# Editing a minibinder against a peptidoglycan endopeptidase

The target is a peptidoglycan endopeptidase from Verrucomicrobiales, possibly one domain of it.

Target sequence: MLHNGKAIPPRNAPPQVKRAIAAANSLVNKPYRLGGGHRKHYDSHYDCSGSTSFVLKEAGLLTSTRHSKLFLNYGQKGAGDWISVYAKNGHVFMVICGLRFDTTGSGRRGEGPRWRVDGRNARNFLVRHPTGL

Starting binder sequence: EELEVEIQDDDELDVDVRARREGGRIRFNVEIEDDRRGSLRLELEAERGAQGRNFTIRVLRQRGSLSASDFEIEVFQGRDPREVEVRVRRRR

Structure prediction before any mutation:
């Protein structure tokens, strides 16, 4: 469920999922920049892989920031029960509790990572998930 | 020199981009699948202006059921000189 562009976690969500949602919420109003989040964990701008890395690191599900290509072998194959990471060469996004967290889609130029209720074309993406989630 | 590309596209599109620097210019191969509407393959060339200019994009070749004029395509240089962003949106 979204309220003012921020997600509210299900009561029964695992702690790591609640931390991931809180981390994603903290990025919602930050603008996009290529390379954002890669040199600094706490940054003023994030790109797709920087924001995905931030969320997973805050949840304890990733130890080092990755570019999009390096998410192609993250965790286990397939959609997770709670967290899915969709990756291709050149882009990565997440689905957490059925909500897409992504830097792309309709919006203003320079708009950064945000929650989307809409799906997107994911035919060229591989889907991965953190172990157990 | 092959460049790292980050793709920013519309939700309905499936975009693949490869980029190579050739001297002062960047050559792009762009493949666009637009749900139910068709597809497009593009070969583009981008060049930064000498001073104060943004990228100028020239279509070298296009193939498919859609046209380059159906899309707004923009190129931005990353902080790392080996990284570029390509934004592809359906033109209104």
């Amino acid at each position: 469920m979204l309220h003012n562009g921020k997600a509210i976690p299900p009561r029964n969500a695992p702690p790591q999922v609640k931390r991931a949602i809180a981390a994603a919420n903290s990025l919602v109003n930050k603008p996009y920049r290529l390379g954002g989040g890669h040199r600094k964990h706490y940054d003023s701008h994030y790109d797709c892989s920087g924001s995905t890395s931030f969320v997973l690191k805050e949840a304890g599900l990733l130890t080092s920031t990755r570019h999009s290509k390096l998410f192609l072998n993250y965790g286990q194959k397939g959609a997770g029960d709670w967290i899915s990471v969709y990756a291709k060469n050149g882009h990565v996004f997440m689905v957490i509790c059925g909500l897409r967290f992504d830097t792309t889609g309709s919006g203003r130029r320079g708009e950064g990572p945000r929650w989307r209720v809409d799906g997107r074309n994911a035919r060229n993406f591989l889907v991965r998930h953190p172990t157990g989630l | 020199e092959e460049l790292e590309v980050e793709i920013q596209d519309d939700d309905e599109l499936d975009v693949d981009v490869r980029a190579r620097r050739e001297g002062g210019r960047i050559r792009f191969n762009v493949e666009i699948e637009d749900d139910r509407r068709g597809s497009l393959r593009l070969e583009l060339e981008a060049e930064r202006g000498a001073q104060g200019r943004n990228f100028t994009i020239r279509v070298l070749r296009q193939r498919g059921s859609l046209s380059a004029s159906d899309f707004e395509i923009e190129v931005f240089q990353g902080r790392d000189p080996r990284e570029v962003e390509v934004r592809v949106r359906r033109r209104r």

All structures and binding outcomes here are predictions from modeled target–binder complexes, not measurements.

## 1. D9H and E74Q

With D9H and E74Q, the variant scores below the starting design. The binder's loop residue D9 forms a salt bridge with target R120, and E74, on strand 6, forms another with target R109. Both edits remove a negative charge facing arginine, a plausible cost, though the variant's pose is too uncertain to confirm it. The starting sequence remains the working design.

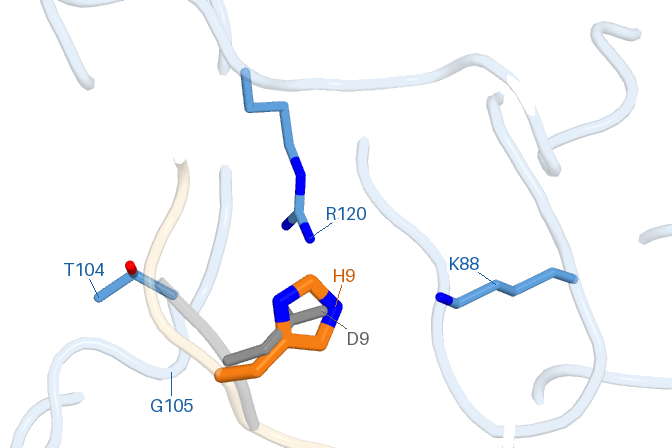
D9H near target K88, T104, G105 and R120, with the old side chain gray, the new one orange and target residues blue. Each close-up shows one of several predicted models, with close polar atoms joined by dashes; the text counts only contacts that most of the models share.

## 2. Q8F and E85D

Q8F with E85D is predicted to diminish binding sharply, and neither is kept. On binder strand 1, Q8 lies against target Y32 and hydrogen-bonds to target T103; E85, on strand 7, also rests on that tyrosine. The variant cannot be placed reliably, but phenylalanine lacks glutamine's hydrogen-bonding amide, and aspartate may be too short to reach the ring.

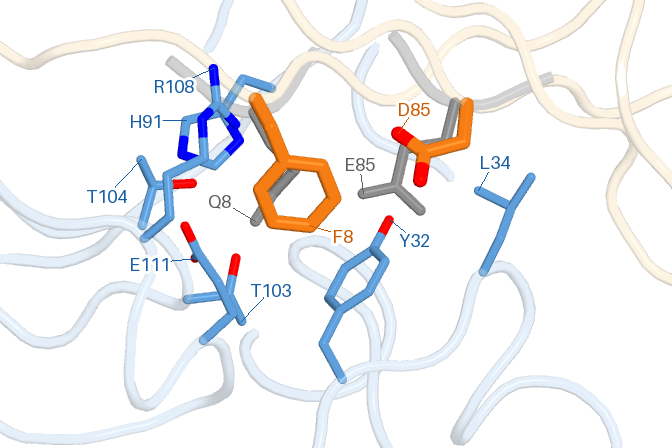
Q8F and E85D with target residues including Y32, L34 and T103.

## 3. E6N, D11E and E83M

The combination of E6N, D11E and E83M far outperforms the working design in silico and takes its place.

On strand 1, binder E6 holds a negative charge close to target D47. Neutral N6 instead hydrogen-bonds to target D47 and Y32 while staying against L34, apparently turning repulsion into attraction. On strand 7, E83 only grazes target L34 and H67, whereas the flexible, nonpolar M83 settles against both and against G35.

In the binder's loop, E11 retains D11's salt bridge to target R100 and contact with R120, but gives up bonds to target R116 and N121 and approaches the acidic D118. Elsewhere, binder E4 meets target H67 and the V17 backbone bonds to target N89, while binder Q8 loses its bonds to target T103. N6 and M83 offer the clearest explanations, but no edit is isolated.

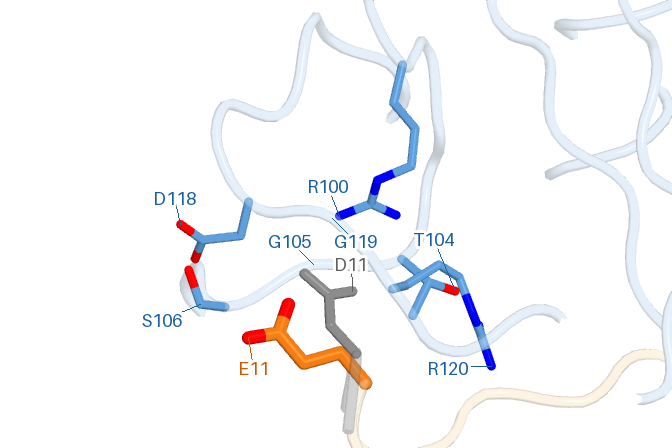
D11E among target residues including R100, G105, D118 and R120.

## 4. E4S, N6D and G78P

By the score, E4S with N6D and G78P is far inferior, so the working design stands. No dependable pose emerges. Aspartate at binder position 6 would restore a negative charge beside target D47, and serine at position 4 may fall short of target H67. Proline also constrains a loop where G78 only brushes target L34.

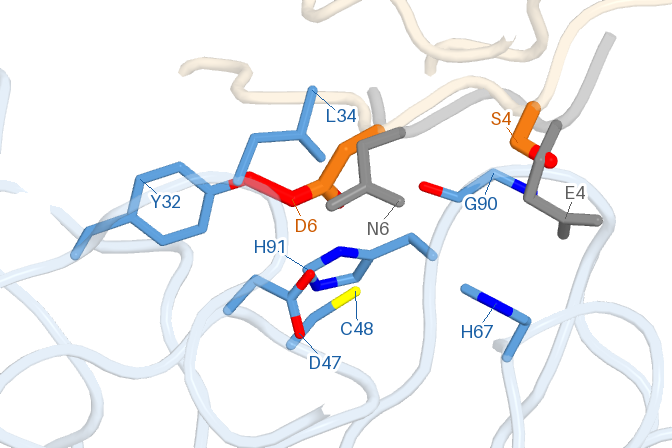
N6D and E4S with target Y32, L34, D47 and H67.

## 5. V5N, N6F and G78W

Together, V5N, N6F and G78W are expected to hurt binding greatly and are discarded. Binder V5 and G78 have only marginal contacts, with target G90 and L34 respectively. The new placement is uncertain, but N6F is a reasonable suspect: its bulky ring cannot reproduce asparagine's hydrogen bonds to target Y32 and D47.

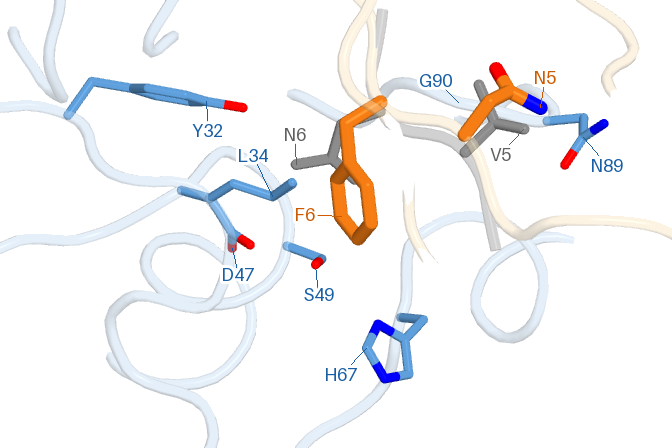
N6F and V5N beside target Y32, L34, D47 and G90.

## 6. E4P and Q51S

The E4P and Q51S variant scores far below the working design and is dropped. Binder Q51 occupies a loop with no consistent target contact, while E4 leans on target H67. Proline lacks a backbone NH and fits strands poorly, so it may disturb strand 1, although there is no trustworthy pose to check.

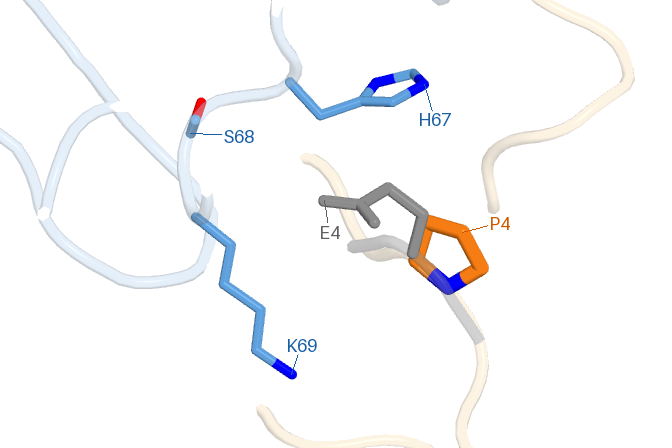
E4P laid onto the earlier design's pose, near target H67, S68 and K69.

## 7. I7N, V15Y and Q77W

I7N, V15Y and Q77W underperform badly in silico and are not kept. Binder positions 7 and 15, on strands 1 and 2, retain their backbone bonds to target G90 and K88, and N7 adds one to target H91. Loop position 77 still skims target L34.

The losses appear elsewhere, alongside a few gains: binder N6 and E85 stop hydrogen-bonding to target Y32, and V17 loses its bond to target N89. Replacing two nonpolar strand residues may shift how the binder sits.

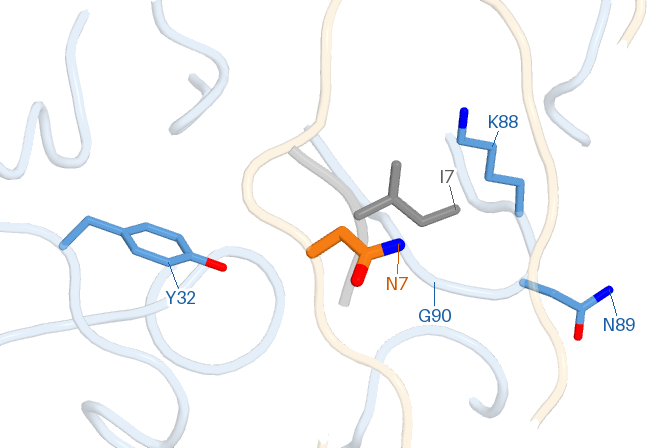
I7N with target Y32, K88, N89 and G90.

## 8. I7L and D16E

I7L plus D16E scores about level with the working design, which stays unchanged. Binder L7 preserves isoleucine's nonpolar character, along with its backbone bond and packing at target G90. On strand 2, D16 hardly reaches target K88 and N124, while the longer E16 hydrogen-bonds to N124. An added bond need not improve a design.

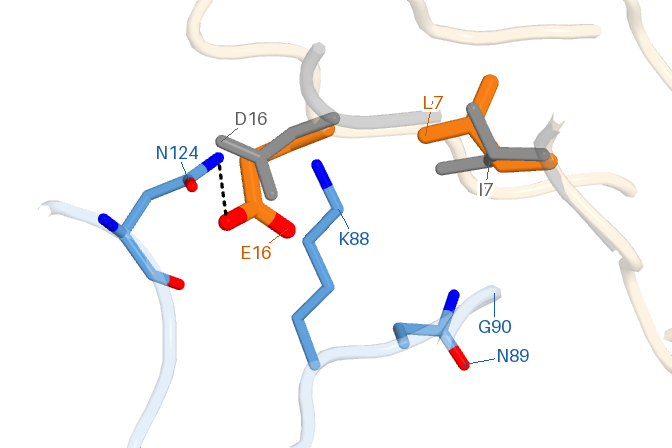
I7L and D16E alongside target K88, N89, G90 and N124.

## 9. F76M, R79E and E85Y

F76M, R79E and E85Y are predicted to diminish binding greatly and are set aside. On binder strand 6, M76 loses phenylalanine's faint contact with target L34. Loop residue E79 removes a positive charge near target R39 but finds no partner. Y85 still lies against target Y32 and L34, yet hydrogen-bonds to target E111 instead of Y32.

Binder I7 and Q8 gain contacts, while D9 loses a salt bridge to target K88 and V17 its bond to target N89. The losses may outweigh the gains.

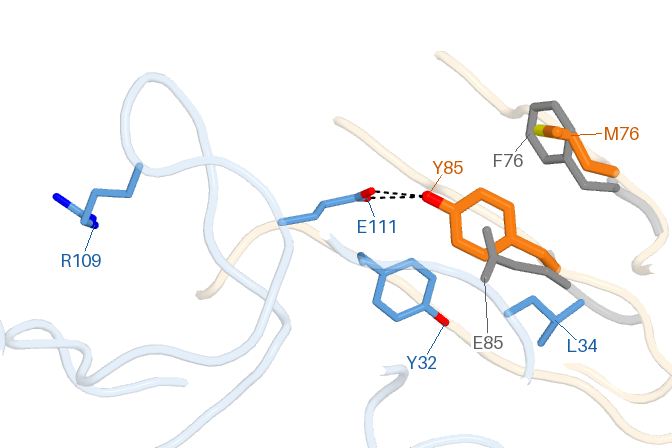
E85Y and F76M near target Y32, L34, R109 and E111.

## 10. E11T, L13Q and M83S

A variant carrying E11T, L13Q and M83S is far inferior by the score and goes no further. Its pose is unresolved. Threonine cannot replace binder E11's salt bridge to target R100, and serine offers little of M83's surface for target L34, G35 and H67. Loop residue L13, only glancing off target R120 and N121, has less contact to lose.

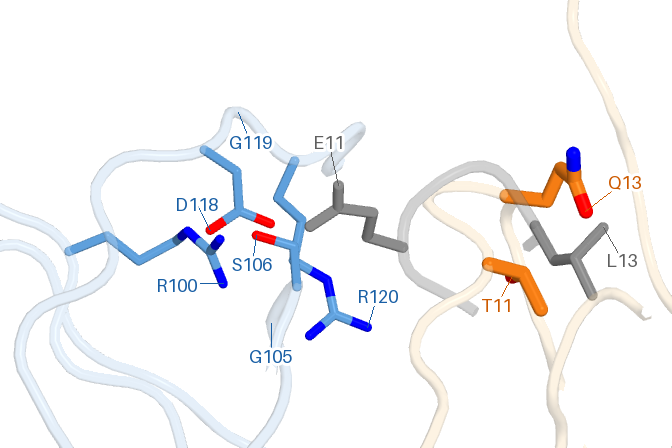
E11T and L13Q with target residues including R100, D118 and R120.

## 11. L13D and R79L

L13D with R79L is expected to help binding, and this variant becomes the working design. Neither new loop residue holds a steady contact with the target. L13D gives up slight contact with target R120 and N121, while R79L removes a like charge near target R39. That relief may contribute, though it did not rescue variant 9.

Elsewhere, binder E2 gains a salt bridge to target K69 and F76 settles on target L34, while D9 loses its bridges to target K88 and R120. The benefit may be indirect.

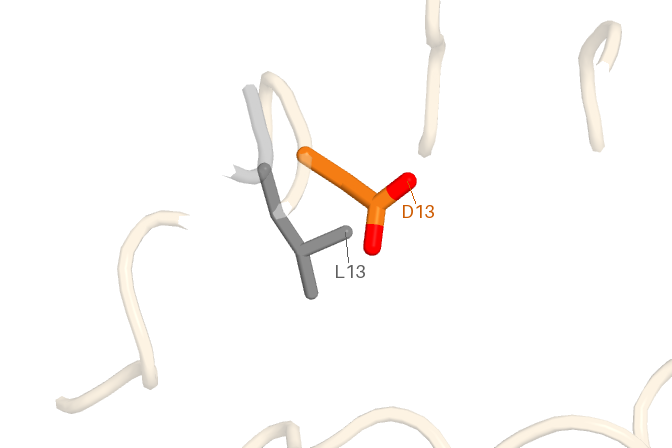
L13D, with no target residue close enough to be drawn.

## 12. N6I and F76V

N6I and F76V score far below the working design and are discarded. Binder I6 touches target L34 and D47 but cannot make asparagine's hydrogen bonds to Y32 and D47, leaving a nonpolar group against a charge. The smaller V76 nearly loses target L34, and the bridge from binder E2 to target K69 disappears. Either edit could be costly.

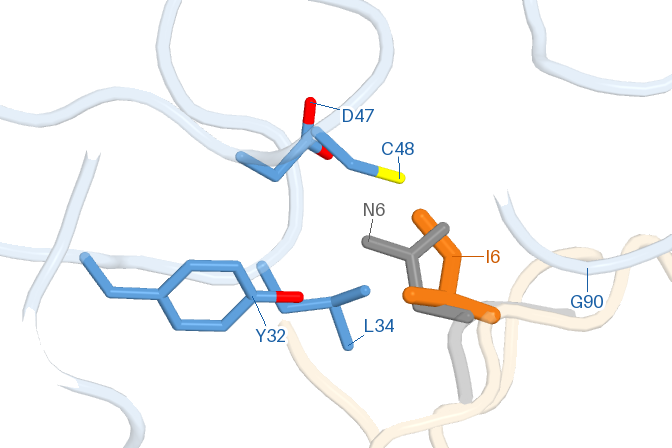
N6I among target Y32, L34, D47, C48 and G90.

## 13. D35P and R37Q

The pair D35P and R37Q is superior by the score, and both edits enter the working design. Binder position 35 trades a salt bridge with target R123 for packing against the same residue. Position 37, on strand 4, has no lasting target contact before or after. Proline may steady the loop in a useful shape, but the contacts alone do not explain the gain.

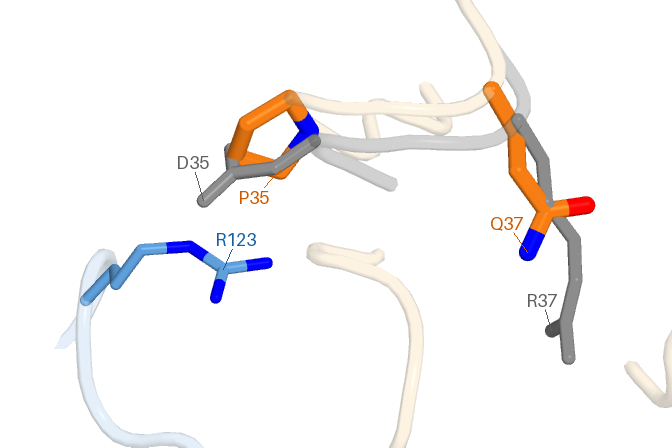
D35P and R37Q with target R123.

## 14. E4S and E11D

E4S combined with E11D is expected to hurt binding severely and is not adopted. In the working design, binder E11 bridges to target R100 and hydrogen-bonds to target T104 and the G105 backbone. D11 keeps none of this, and S4 loses target H67. Binder V17 and M83 also lose target N89 and G35, respectively.

Reach probably matters at both edited sites. However, D11 does reach target R100 in the starting design, so any preference for glutamate seems to depend on its surroundings.

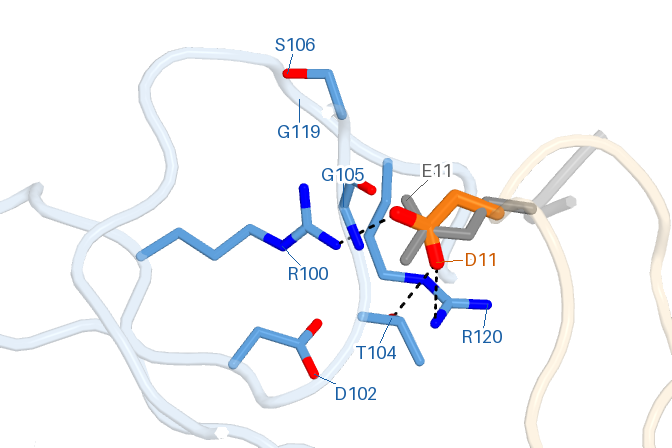
E11D near target R100, D102, T104, G105 and R120.

## 15. Q77E and M83E

With Q77E and M83E, the variant underperforms in silico, leaving the working design in place. Binder position 77 remains at the fringe of target L34. E83 keeps contact with that leucine but loses methionine's packing against target G35 and H67, suggesting that a carboxylate suits this patch less well.

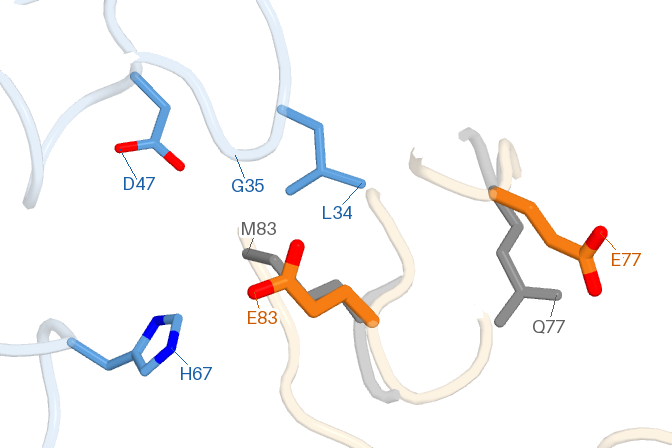
M83E and Q77E beside target L34, G35, D47 and H67.

## 16. E72Q and E85Y

E72Q and E85Y are predicted to diminish binding and are dropped. On binder strand 6, Q72 loses a marginal contact with target R108. Y85 again covers target Y32 and L34 without glutamate's hydrogen bond to Y32. Binder Q8 also leaves that tyrosine, although D9 regains its bridge to target K88. A looser hold on target Y32 may explain the decline.

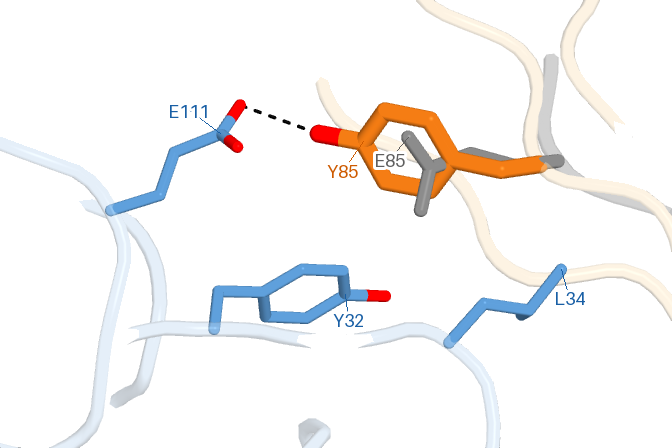
E85Y with target Y32, L34 and E111.

## 17. E4L and M83E

The E4L and M83E variant scores below the working design and is not retained. Binder L4 maintains contact with target H67. E83 again packs only against target L34, and here brings its charge close to target D47. The similar result in variant 15 points toward M83E, though neither tests it alone.

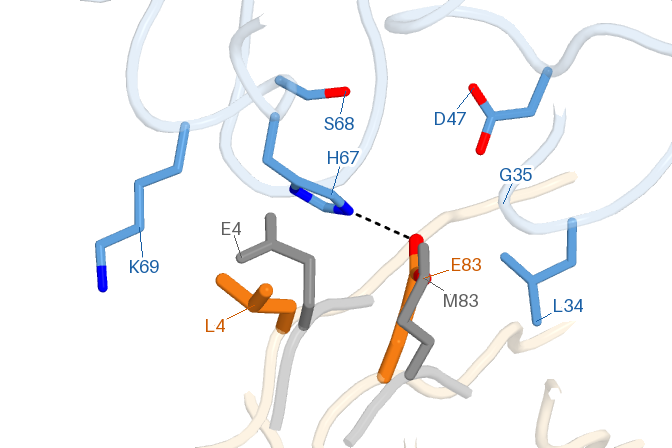
M83E and E4L near target L34, G35, D47 and H67.

## 18. E2N, D14E and V15I

E2N, D14E and V15I heavily underperform in silico, so none carries forward. On binder strand 2, E14 preserves contacts with target N121, R123 and N124, and I15 keeps the backbone bonds to target K88 and N124. The visible loss is loop residue E2's salt bridge to target K69, which may not account for so large a drop.

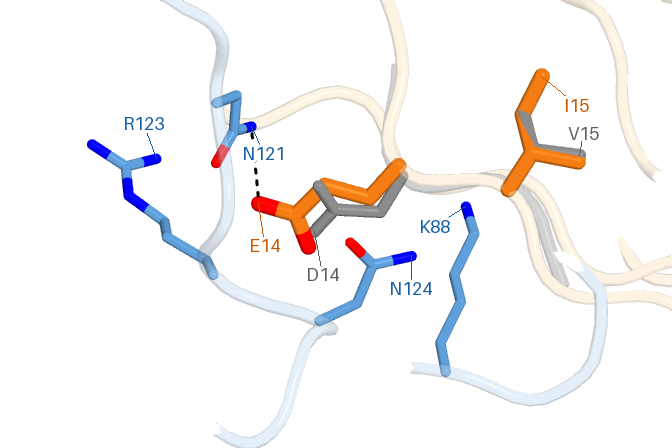
D14E and V15I with target K88, N121, R123 and N124.

## 19. E4R and Q8T

By the score, E4R with Q8T is far inferior, and the working design is kept. On strand 1, binder E4 and Q8 rest against target H67 and Y32. With no reliable new pose, the reasons are tentative: arginine could be repelled by target K69, and threonine may be too short to reach the tyrosine.

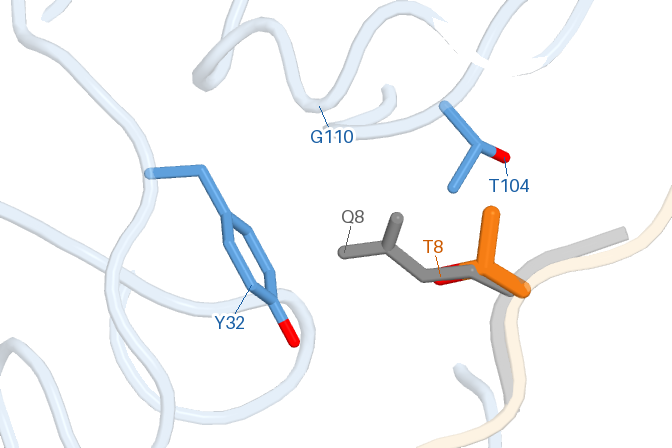
Q8T laid onto the earlier design's pose, near target Y32, T104 and G110.

## The final design and what the target wants

The best design is variant 13, which scores far above the start and has a confidently predicted interface. It carries E6N, D11E, L13D, D35P, R37Q, R79L and E83M.

Final binder sequence: EELEVNIQDDEEDDVDVRARREGGRIRFNVEIEDPRQGSLRLELEAERGAQGRNFTIRVLRQRGSLSASDFEIEVFQGLDPRMVEVRVRRRR

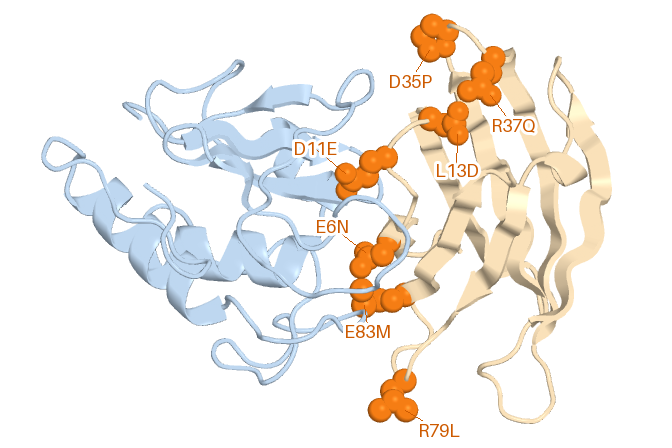
The whole final complex, with the target pale blue, the binder pale orange and side chains that differ from the start as orange spheres.

Because every variant combines edits, preferences at single positions are inferences. Around target Y32, L34 and D47, the predictions favor a neutral hydrogen-bonding amide at binder position 6, glutamine at 8 and glutamate at 85. They also favor a long nonpolar side chain at binder position 83, covering target L34, G35 and H67, with binder E4 also resting on that histidine.

Facing the target's basic residues, the predictions favor acids that can reach them: binder E2 for target K69, E11 for R100, D14 for R123 and E74 for R108. Not every salt bridge is needed, as the binder's loop proline at 35 shows. The backbones of binder I7, V15 and V17 bond to target G90, K88 and N89, and the favored designs keep aliphatic side chains there.

The predictions argue against acids beside target D47, nonpolar residues at binder position 6, shorter side chains at 11 and 83, tyrosine at 85 and proline in strand 1.